The target is a bacterial isochorismatase-like domain-containing protein.

Target sequence: MSHGGRLLDRHASLVLMIDVQESYRGKIYAEERFARALKRLLRAAHLVGVPVIATEQYPRGLGPTWPELKELLPENTPVIAKRCLSCWGASGFSDTLRSLARTQVVVCGLETHACVNQTVHDLLERGFQAHVPVDAVSSRFELDYRYGLEKMFHCGAIPATTEMVAFEWLRTADAPEFKAVQQLFK

Starting nanobody, numbered sequentially along the chain: EVQLQASGGGLVQAGGSLRLSCAASGSGSFFYYFAWYRQSPGKERELVAKSFGDITGYADSVKGRFTISNDAAKNTVDLQMNSLKPEDTAVYYCNAYFTRPKGSVYYQSTVWGQGTQVTVSS

The two are predicted to dock like this:
């Protein structure tokens, strides 16, 4: 099985946004950078036609996905509730993800060391490429963020930034979406 | 289908009080987040107050003056507005998030009320 070092393909990619919920607001390491990266990522995905799946941990207690992020999603975007840490334990998640027929997962959201980490390991075990834009994941605390990233990358997840993801989807300045996507990062 | 019915707006003198109410309906739906937003002419809609679980939150401009409360048994959310100021003049909208099962997956949906005018005269 070959992975690592492969560029993202806009026709083979999906974005998985994990647990970016109201209860975390104001509590996230590097929150401004994280929020900005997520908005750029979701806007870039929309422009290039990359589908999104979102998850919410125990939404009755932790609240909904941040409304300003939800507004950037198509109306029919799946938002799957769960109580387990890995998204693979959520009822209906694997069927929903597999119905998109995409092999590359851009994983973002919260928390890097917890739901993100465990979900990435499950994705890798099942043959998916997991690309992790380091500016679009975080944890409440920097230590957990740093070691969550280190663990995932040691186990085969592919490091990225949101700008890297967007330009890999575009591939060329001749892409019709190039100018619109470029503006997100100026 | 899910609907929100907002009421309680009106005209009030500065320093006065109003209580807005919003009733959610829709069988088979589990409401888990309620919010009040407001919109003044020429401005973007802004969050005023939110409630989910045991948590409430308020915009800085209304803290200490406004109180959000809900009655889970009746699926209602109220906004008690005290010490009203002319700058509180706006159309107030209630908003809710809810889930319903679709197969083995629970999908989140949102709904908005029709808005109710609050006018605070000096």
């Amino acid at each position: 099985m070959s992975h690592g070092g492969r560029l993202l393909d806009r026709h083979a990619s999906l974005v998985l946004m994990i647990d970016v919920q109201e209860s975390y607001r104001g509590k996230i390491y590097a929150e401004e950078r994280f929020a900005r990266a997520l908005k750029r990522l979701l806007r870039a995905a929309h422009l290039v036609g990359v589908p999104v799946i979102a998850t919410e941990q125990y939404p009755r207690g932790l609240g909904p996905t941040w409304p300003e992020l939800k507004e950037l999603l198509p109306e029919n975007t799946p938002v799957i509730a769960k109580r387990c840490l890995s998204c693979w334990g959520a009822s209906g998640f694997s069927d929903t993800l597999r119905s998109l027929a995409r092999t590359q997962v851009v994983v973002c959201g919260l928390e890097t060391h917890a739901c993100v980490n465990q979900t990435v390991h499950d994705l890798l075990e099942r043959g998916f490429q997991a690309h992790v834009p380091v500016d679009a994941v975080s944890s409440r605390f920097e230590l957990d963020y740093r070691y969550g990233l280190e663990k995932m990358f040691h186990c085969g997840a592919i490091p990225a930034t949101t700008e890297m993801v967007a330009f890999e989807w575009l591939r060329t300045a001749d892409a019709p979406e190039f100018k619109a996507v470029q503006q997100l990062f100026k | 289908e899910v609907q929100l019915q907002a009421s309680g707006g009106g005209l009030v003198q500065a320093g006065g009080s109003l209580r807005l109410s919003c009733a959610a309906s829709g069988s088979g739906s589990f409401f888990y987040y309620f919010a009040w937003y407001r919109q003044s002419p020429g401005k973007e809609r802004e969050l005023v107050a939110k409630s989910f679980g045991d948590i409430t939150g308020y915009a800085d401009s209304v803290k200490g003056r406004f109180t959000i409360s809900n009655d889970a048994a009746k699926n209602t959310v109220d906004l008690q507005m005290n010490s009203l100021k002319p700058e509180d003049t706006a159309v107030y909208y209630c908003n809710a998030y809810f889930t319903r099962p679709k197969g083995s997956v629970y999908y989140q949906s949102t709904v908005w009320g029709q808005g109710t005018q609050v006018t605070v005269s000096s």

All structures and binding effects described here were predicted by a model, and none should be taken as an experimental result.

Step 1 changed the binder's isoleucine 55 to lysine in CDR2. The starting design had no reliably modelled position on the target, so the isoleucine had no assignable contacts. Computed binding went up, and this became the working design. Lys55 only grazed the target's Ser23, too little to explain the gain, though a charged side chain may suit an exposed site better than a hydrophobic one.

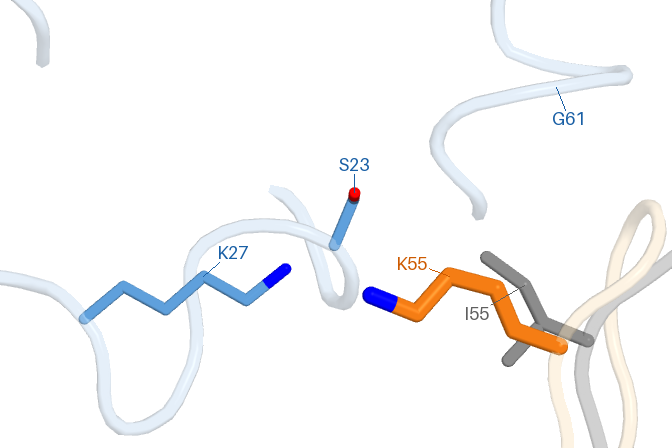
Isoleucine 55 to lysine near target Ser23, Lys27 and Gly61, with the old side chain gray, the new one orange and target residues blue. Each close-up shows one of several predicted models, with close polar atoms joined by dashes; the discussion ignores those that don't recur across predictions.

Step 2 paired tyrosine 33 to leucine in CDR1 with tyrosine 106 to phenylalanine in CDR3. Tyr33 had rested against the target's Glu22 and Pro64, while Tyr106 made a backbone hydrogen bond with target Val79. The variant scored below the working design. Phe106 kept that bond, but the binder shifted: Leu33 met target Glu71, and CDR1 lost contact with target Pro59, Arg60 and Gly63. Losing the ring at 33 was the likelier cause, although it was not tested alone.

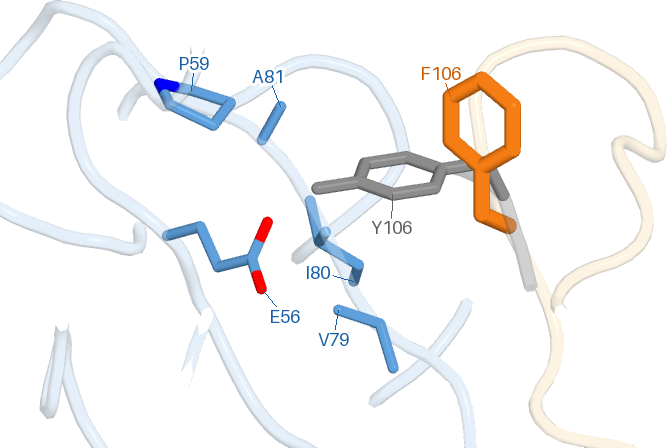
Tyrosine 106 to phenylalanine, with target Glu56, Val79, Ile80 and Ala81.

Step 3 made two CDR3 substitutions, tyrosine 97 to glycine and tyrosine 107 to alanine. The first ring had lain against target Pro64 and Pro67, the second along target Asn76, Thr77 and Pro78. Predicted affinity decreased sharply, and the model could no longer place the binder reliably. Aromatic rings fit well against prolines, and removing two probably cost too much buried surface.

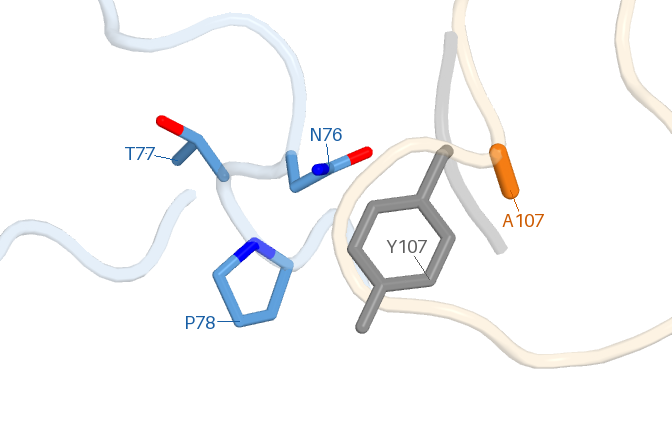
Tyrosine 107 to alanine, with target Asn76, Thr77 and Pro78.

Step 4 changed phenylalanine 30 to asparagine in CDR1 and glycine 53 to aspartate in CDR2. Phe30 had leaned on the target's Arg60, and Gly53 had brushed target Arg60 and Gly61. The result was far inferior by the score, with no dependable binding position. Asparagine may have been a poor substitute for a ring against arginine, or aspartate may have crowded the target's backbone.

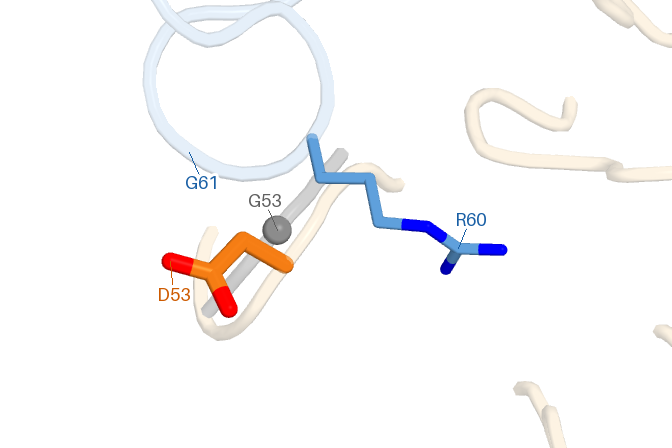
Glycine 53 to aspartate, with target Arg60 and Gly61.

Step 5 combined tyrosine 97 to arginine with glutamine 108 to phenylalanine, both in CDR3. Tyr97 had covered target Pro64 and Pro67, while Gln108 hydrogen-bonded to target Glu56 and Lys70 and touched Val79. Computed binding went down steeply, and the binder's placement became uncertain. The pair put a charge against prolines and a bulky nonpolar ring at a polar site, and either could have been responsible.

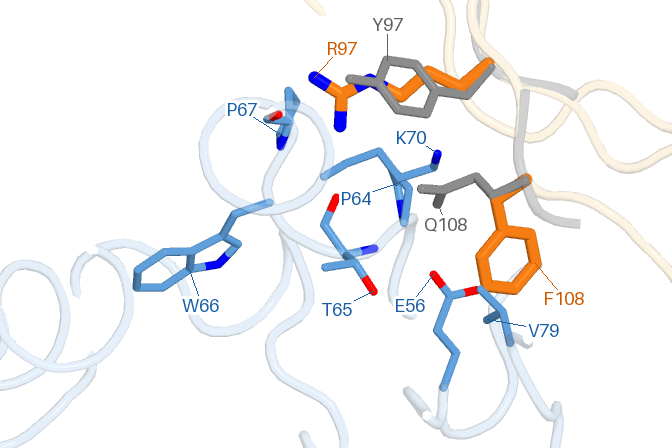
Glutamine 108 to phenylalanine and tyrosine 97 to arginine, with target Glu56, Pro64, Pro67, Lys70 and Val79.

Step 6 tried phenylalanine 30 to tyrosine with lysine 50 to arginine in CDR2. Phe30 had contacted target Arg60, and Lys50 formed a salt bridge with target Glu22 while lying near the like-charged Arg25. This variant scored below the working design. Both the ring contact and the salt bridge survived, so the contacts did not explain the loss.

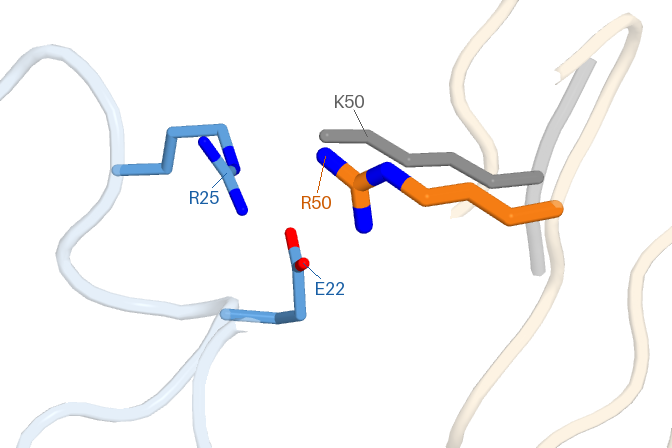
Lysine 50 to arginine, with target Glu22 and Arg25.

Step 7 changed phenylalanine 30 to aspartate and tyrosine 32 to lysine in CDR1. Phe30 had met target Arg60, and Tyr32 had spread across target Pro59, Gly63 and Pro64. Predicted affinity decreased, and no trustworthy complex emerged. Aspartate can pair with arginine, but any such attraction apparently failed to replace two aromatic surfaces.

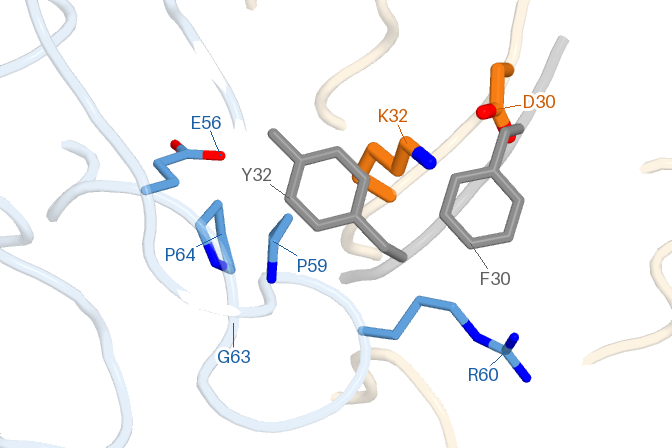
Tyrosine 32 to lysine and phenylalanine 30 to aspartate, with target Pro59, Arg60, Gly63 and Pro64.

Step 8 joined phenylalanine 30 to tryptophan with lysine 50 to threonine, altering the partners of target Arg60 and Glu22 respectively. The variant scored far below the working design and lacked a settled position. Threonine is short and uncharged, so losing the salt bridge was a plausible cause, although the larger tryptophan might also have fitted badly.

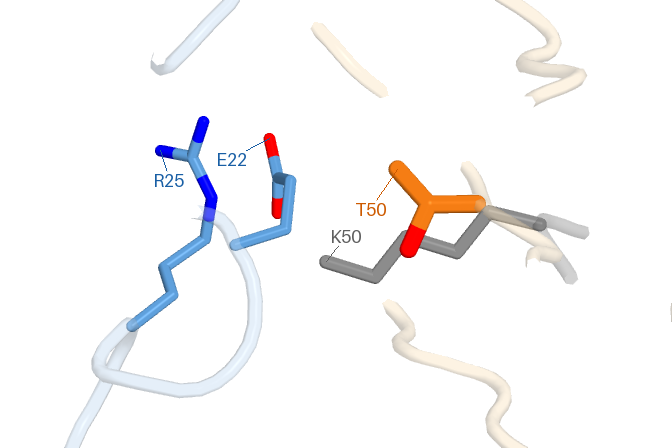
Lysine 50 to threonine, with target Glu22 and Arg25.

Step 9 made a single substitution, tyrosine 107 to glutamine, at the ring lying along target Asn76, Thr77 and Pro78. Computed binding was essentially unchanged, and the tyrosine was kept. Gln107 made no persistent contact with the target. The ring therefore seemed dispensable, suggesting that the loss in step 3 owed more to position 97.

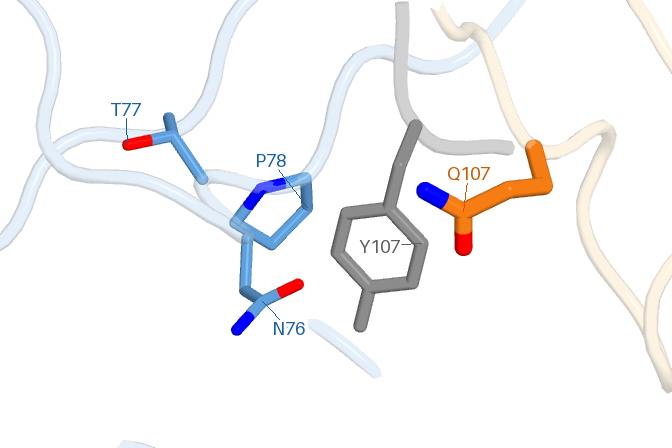
Tyrosine 107 to glutamine, with target Asn76, Thr77 and Pro78.

Step 10 changed serine 104 to glycine and valine 105 to threonine in CDR3. Ser104 had touched target Ser91, and Val105 target Ile80 and Gly92. Predicted affinity increased, and both substitutions entered the working design. Gly104 hydrogen-bonded to target Ser91 through its backbone, while Thr105 kept valine's contacts and bonded to that serine's backbone. Binder residues 106 and 108 also gained backbone bonds to target Ala81 and Val79. Glycine's flexibility and threonine's hydroxyl may together have let CDR3 settle along this target strand.

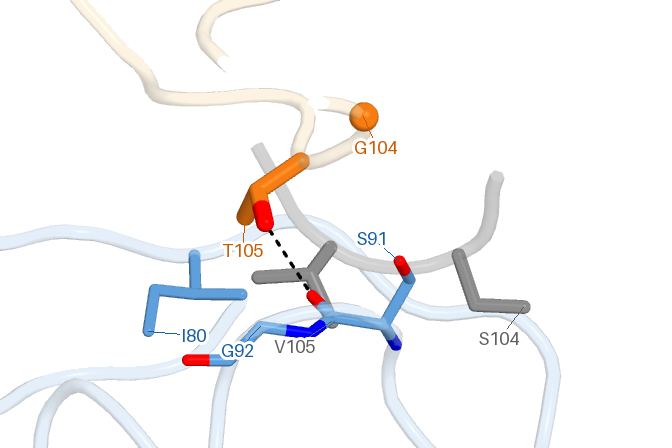
Valine 105 to threonine and serine 104 to glycine, with target Ile80, Ser91 and Gly92.

Step 11 tested tyrosine 33 to isoleucine, where the ring now rested on target Pro64. Computed binding fell a long way, and the binder could not be placed with confidence. Together with the leucine in step 2, this suggested that hydrophobicity was not enough and that the site preferred tyrosine's broad, flat shape.

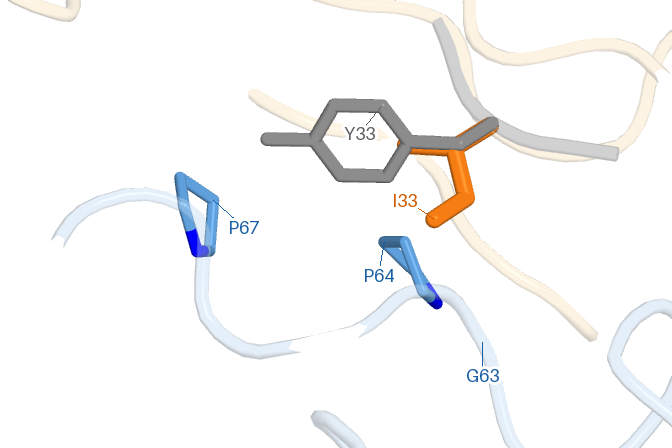
Tyrosine 33 to isoleucine, with target Gly63, Pro64 and Pro67.

Step 12 changed phenylalanine 52 to leucine in CDR2. The ring had sat among the target's Glu22, Ser23, Leu62 and Gly63. The variant was far inferior by the score, and its position was unresolved. Phenylalanine bridged two separate stretches of the target chain, which the smaller leucine probably could not do.

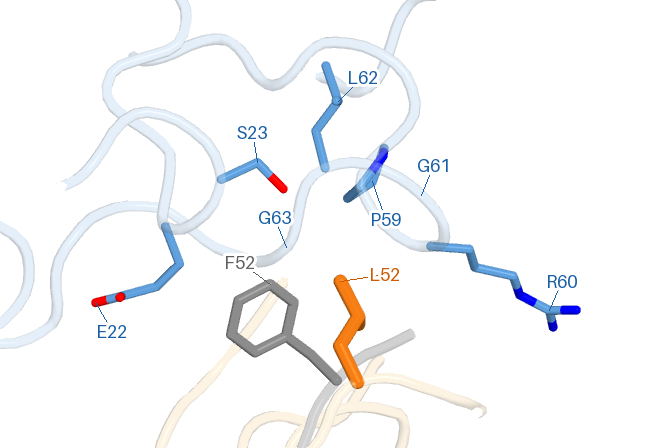
Phenylalanine 52 to leucine, with target Glu22, Ser23, Leu62 and Gly63.

Step 13 combined phenylalanine 30 to tyrosine with tyrosine 107 to lysine. Phe30 had lain against target Arg60, while Tyr107 now touched target Ile80 and hydrogen-bonded to Thr96. Predicted affinity decreased. Tyr30 added a hydrogen bond to target Arg60, but Lys107 moved to target Asn76, and binder residues 104 and 105 lost their bonds to Ser91. The rearranged CDR3 may have outweighed the new bond, though neither substitution was isolated.

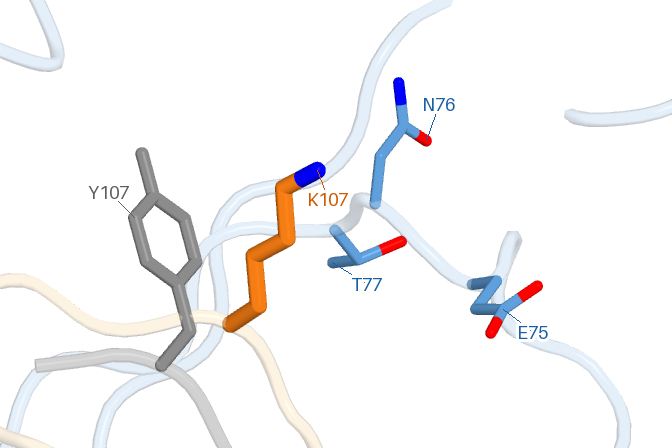
Tyrosine 107 to lysine, with target Glu75, Asn76 and Thr77.

Step 14 changed glutamine 108 to threonine. By this point the glutamine contacted only target Val79, including a bond between their backbones. The variant scored above the working design and replaced it. Thr108 preserved the backbone bond while touching and hydrogen-bonding to target Glu56. Threonine favors strand conformations, and its short side chain probably held the hydroxyl well placed for the carboxylate.

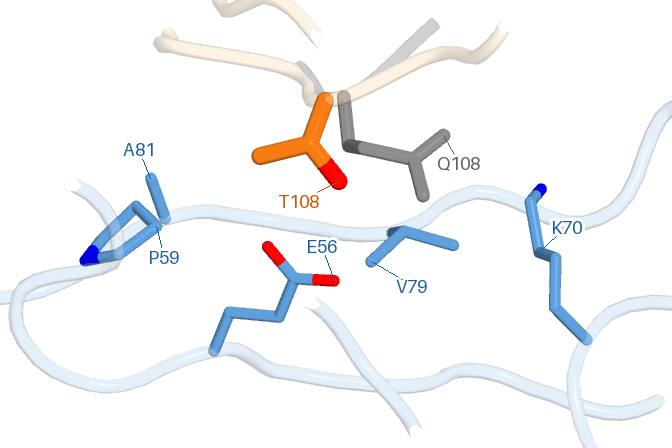
Glutamine 108 to threonine, with target Glu56, Lys70, Val79 and Ala81.

Step 15 paired glycine 53 to alanine with tyrosine 106 to glutamate. Gly53 had skimmed target Arg60, and Tyr106 shared a backbone bond with target Ala81. Computed binding went up, and both were carried forward. Ala53 nestled against target Gly61, and Glu106 kept the backbone bond while making closer contact with Ala81. The binder's Thr110 also reached target Lys70, although Thr105 let go of Ser91. A snugger fit at either substituted position could account for the gain.

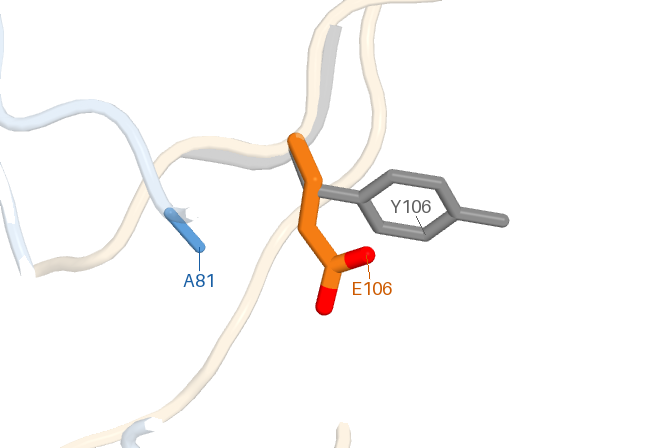
Tyrosine 106 to glutamate, with target Ala81.

Step 16 changed tyrosine 33 to arginine and, in CDR3, threonine 99 to arginine. Tyr33 had rested on target Pro64, and Thr99 had only lightly met target Pro59. Predicted affinity decreased greatly, leaving no credible placement. The result agreed with the other replacements of Tyr33, but a long, charged residue at 99 may have contributed.

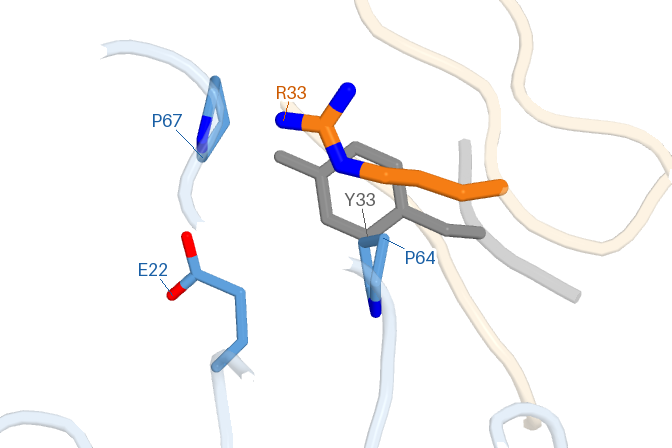
Tyrosine 33 to arginine, with target Glu22, Pro64 and Pro67.

The best design was the one from step 15, which scored far above the start and had a confidently predicted interface. It carried Ala53, Lys55, Gly104, Thr105, Glu106 and Thr108.

Final sequence: EVQLQASGGGLVQAGGSLRLSCAASGSGSFFYYFAWYRQSPGKERELVAKSFADKTGYADSVKGRFTISNDAAKNTVDLQMNSLKPEDTAVYYCNAYFTRPKGGTEYTSTVWGQGTQVTVSS

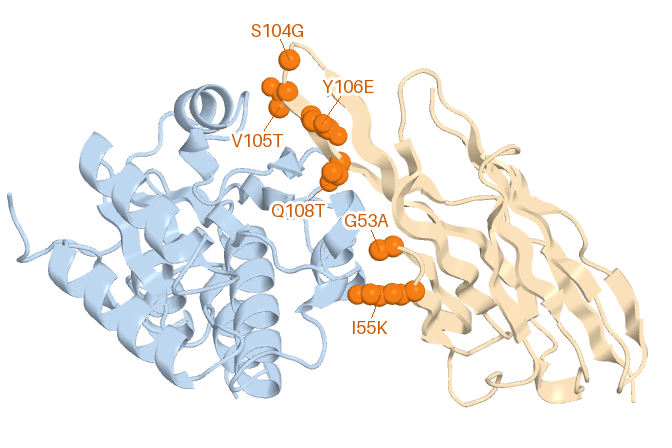
The final complex, with the target pale blue, the binder pale orange and side chains that differ from the start as orange spheres.

The predictions favor a binder that covers the target's Pro59 to Pro64 stretch with aromatic rings. The evidence was clearest for binder Tyr33 and Phe52, where single aliphatic replacements were very costly. Phe30, Tyr32 and Tyr97 also appeared worth keeping, though they were changed only in pairs. Nearby, the preferred design had Lys50 paired with target Glu22, a small alanine at 53 and lysine at 55.

The predictions also favor a CDR3 that bonds backbone to backbone with target Val79 and Ala81, with glycine at 104, threonine at 105 and a threonine at 108 that reaches target Glu56. Position 106 accepted glutamate, and 107 tolerated glutamine before CDR3 was remodelled. The changes to avoid, by these predictions, are trading the central rings for smaller or charged side chains, and probably removing the charge at 50 or putting a bulky nonpolar residue at 108.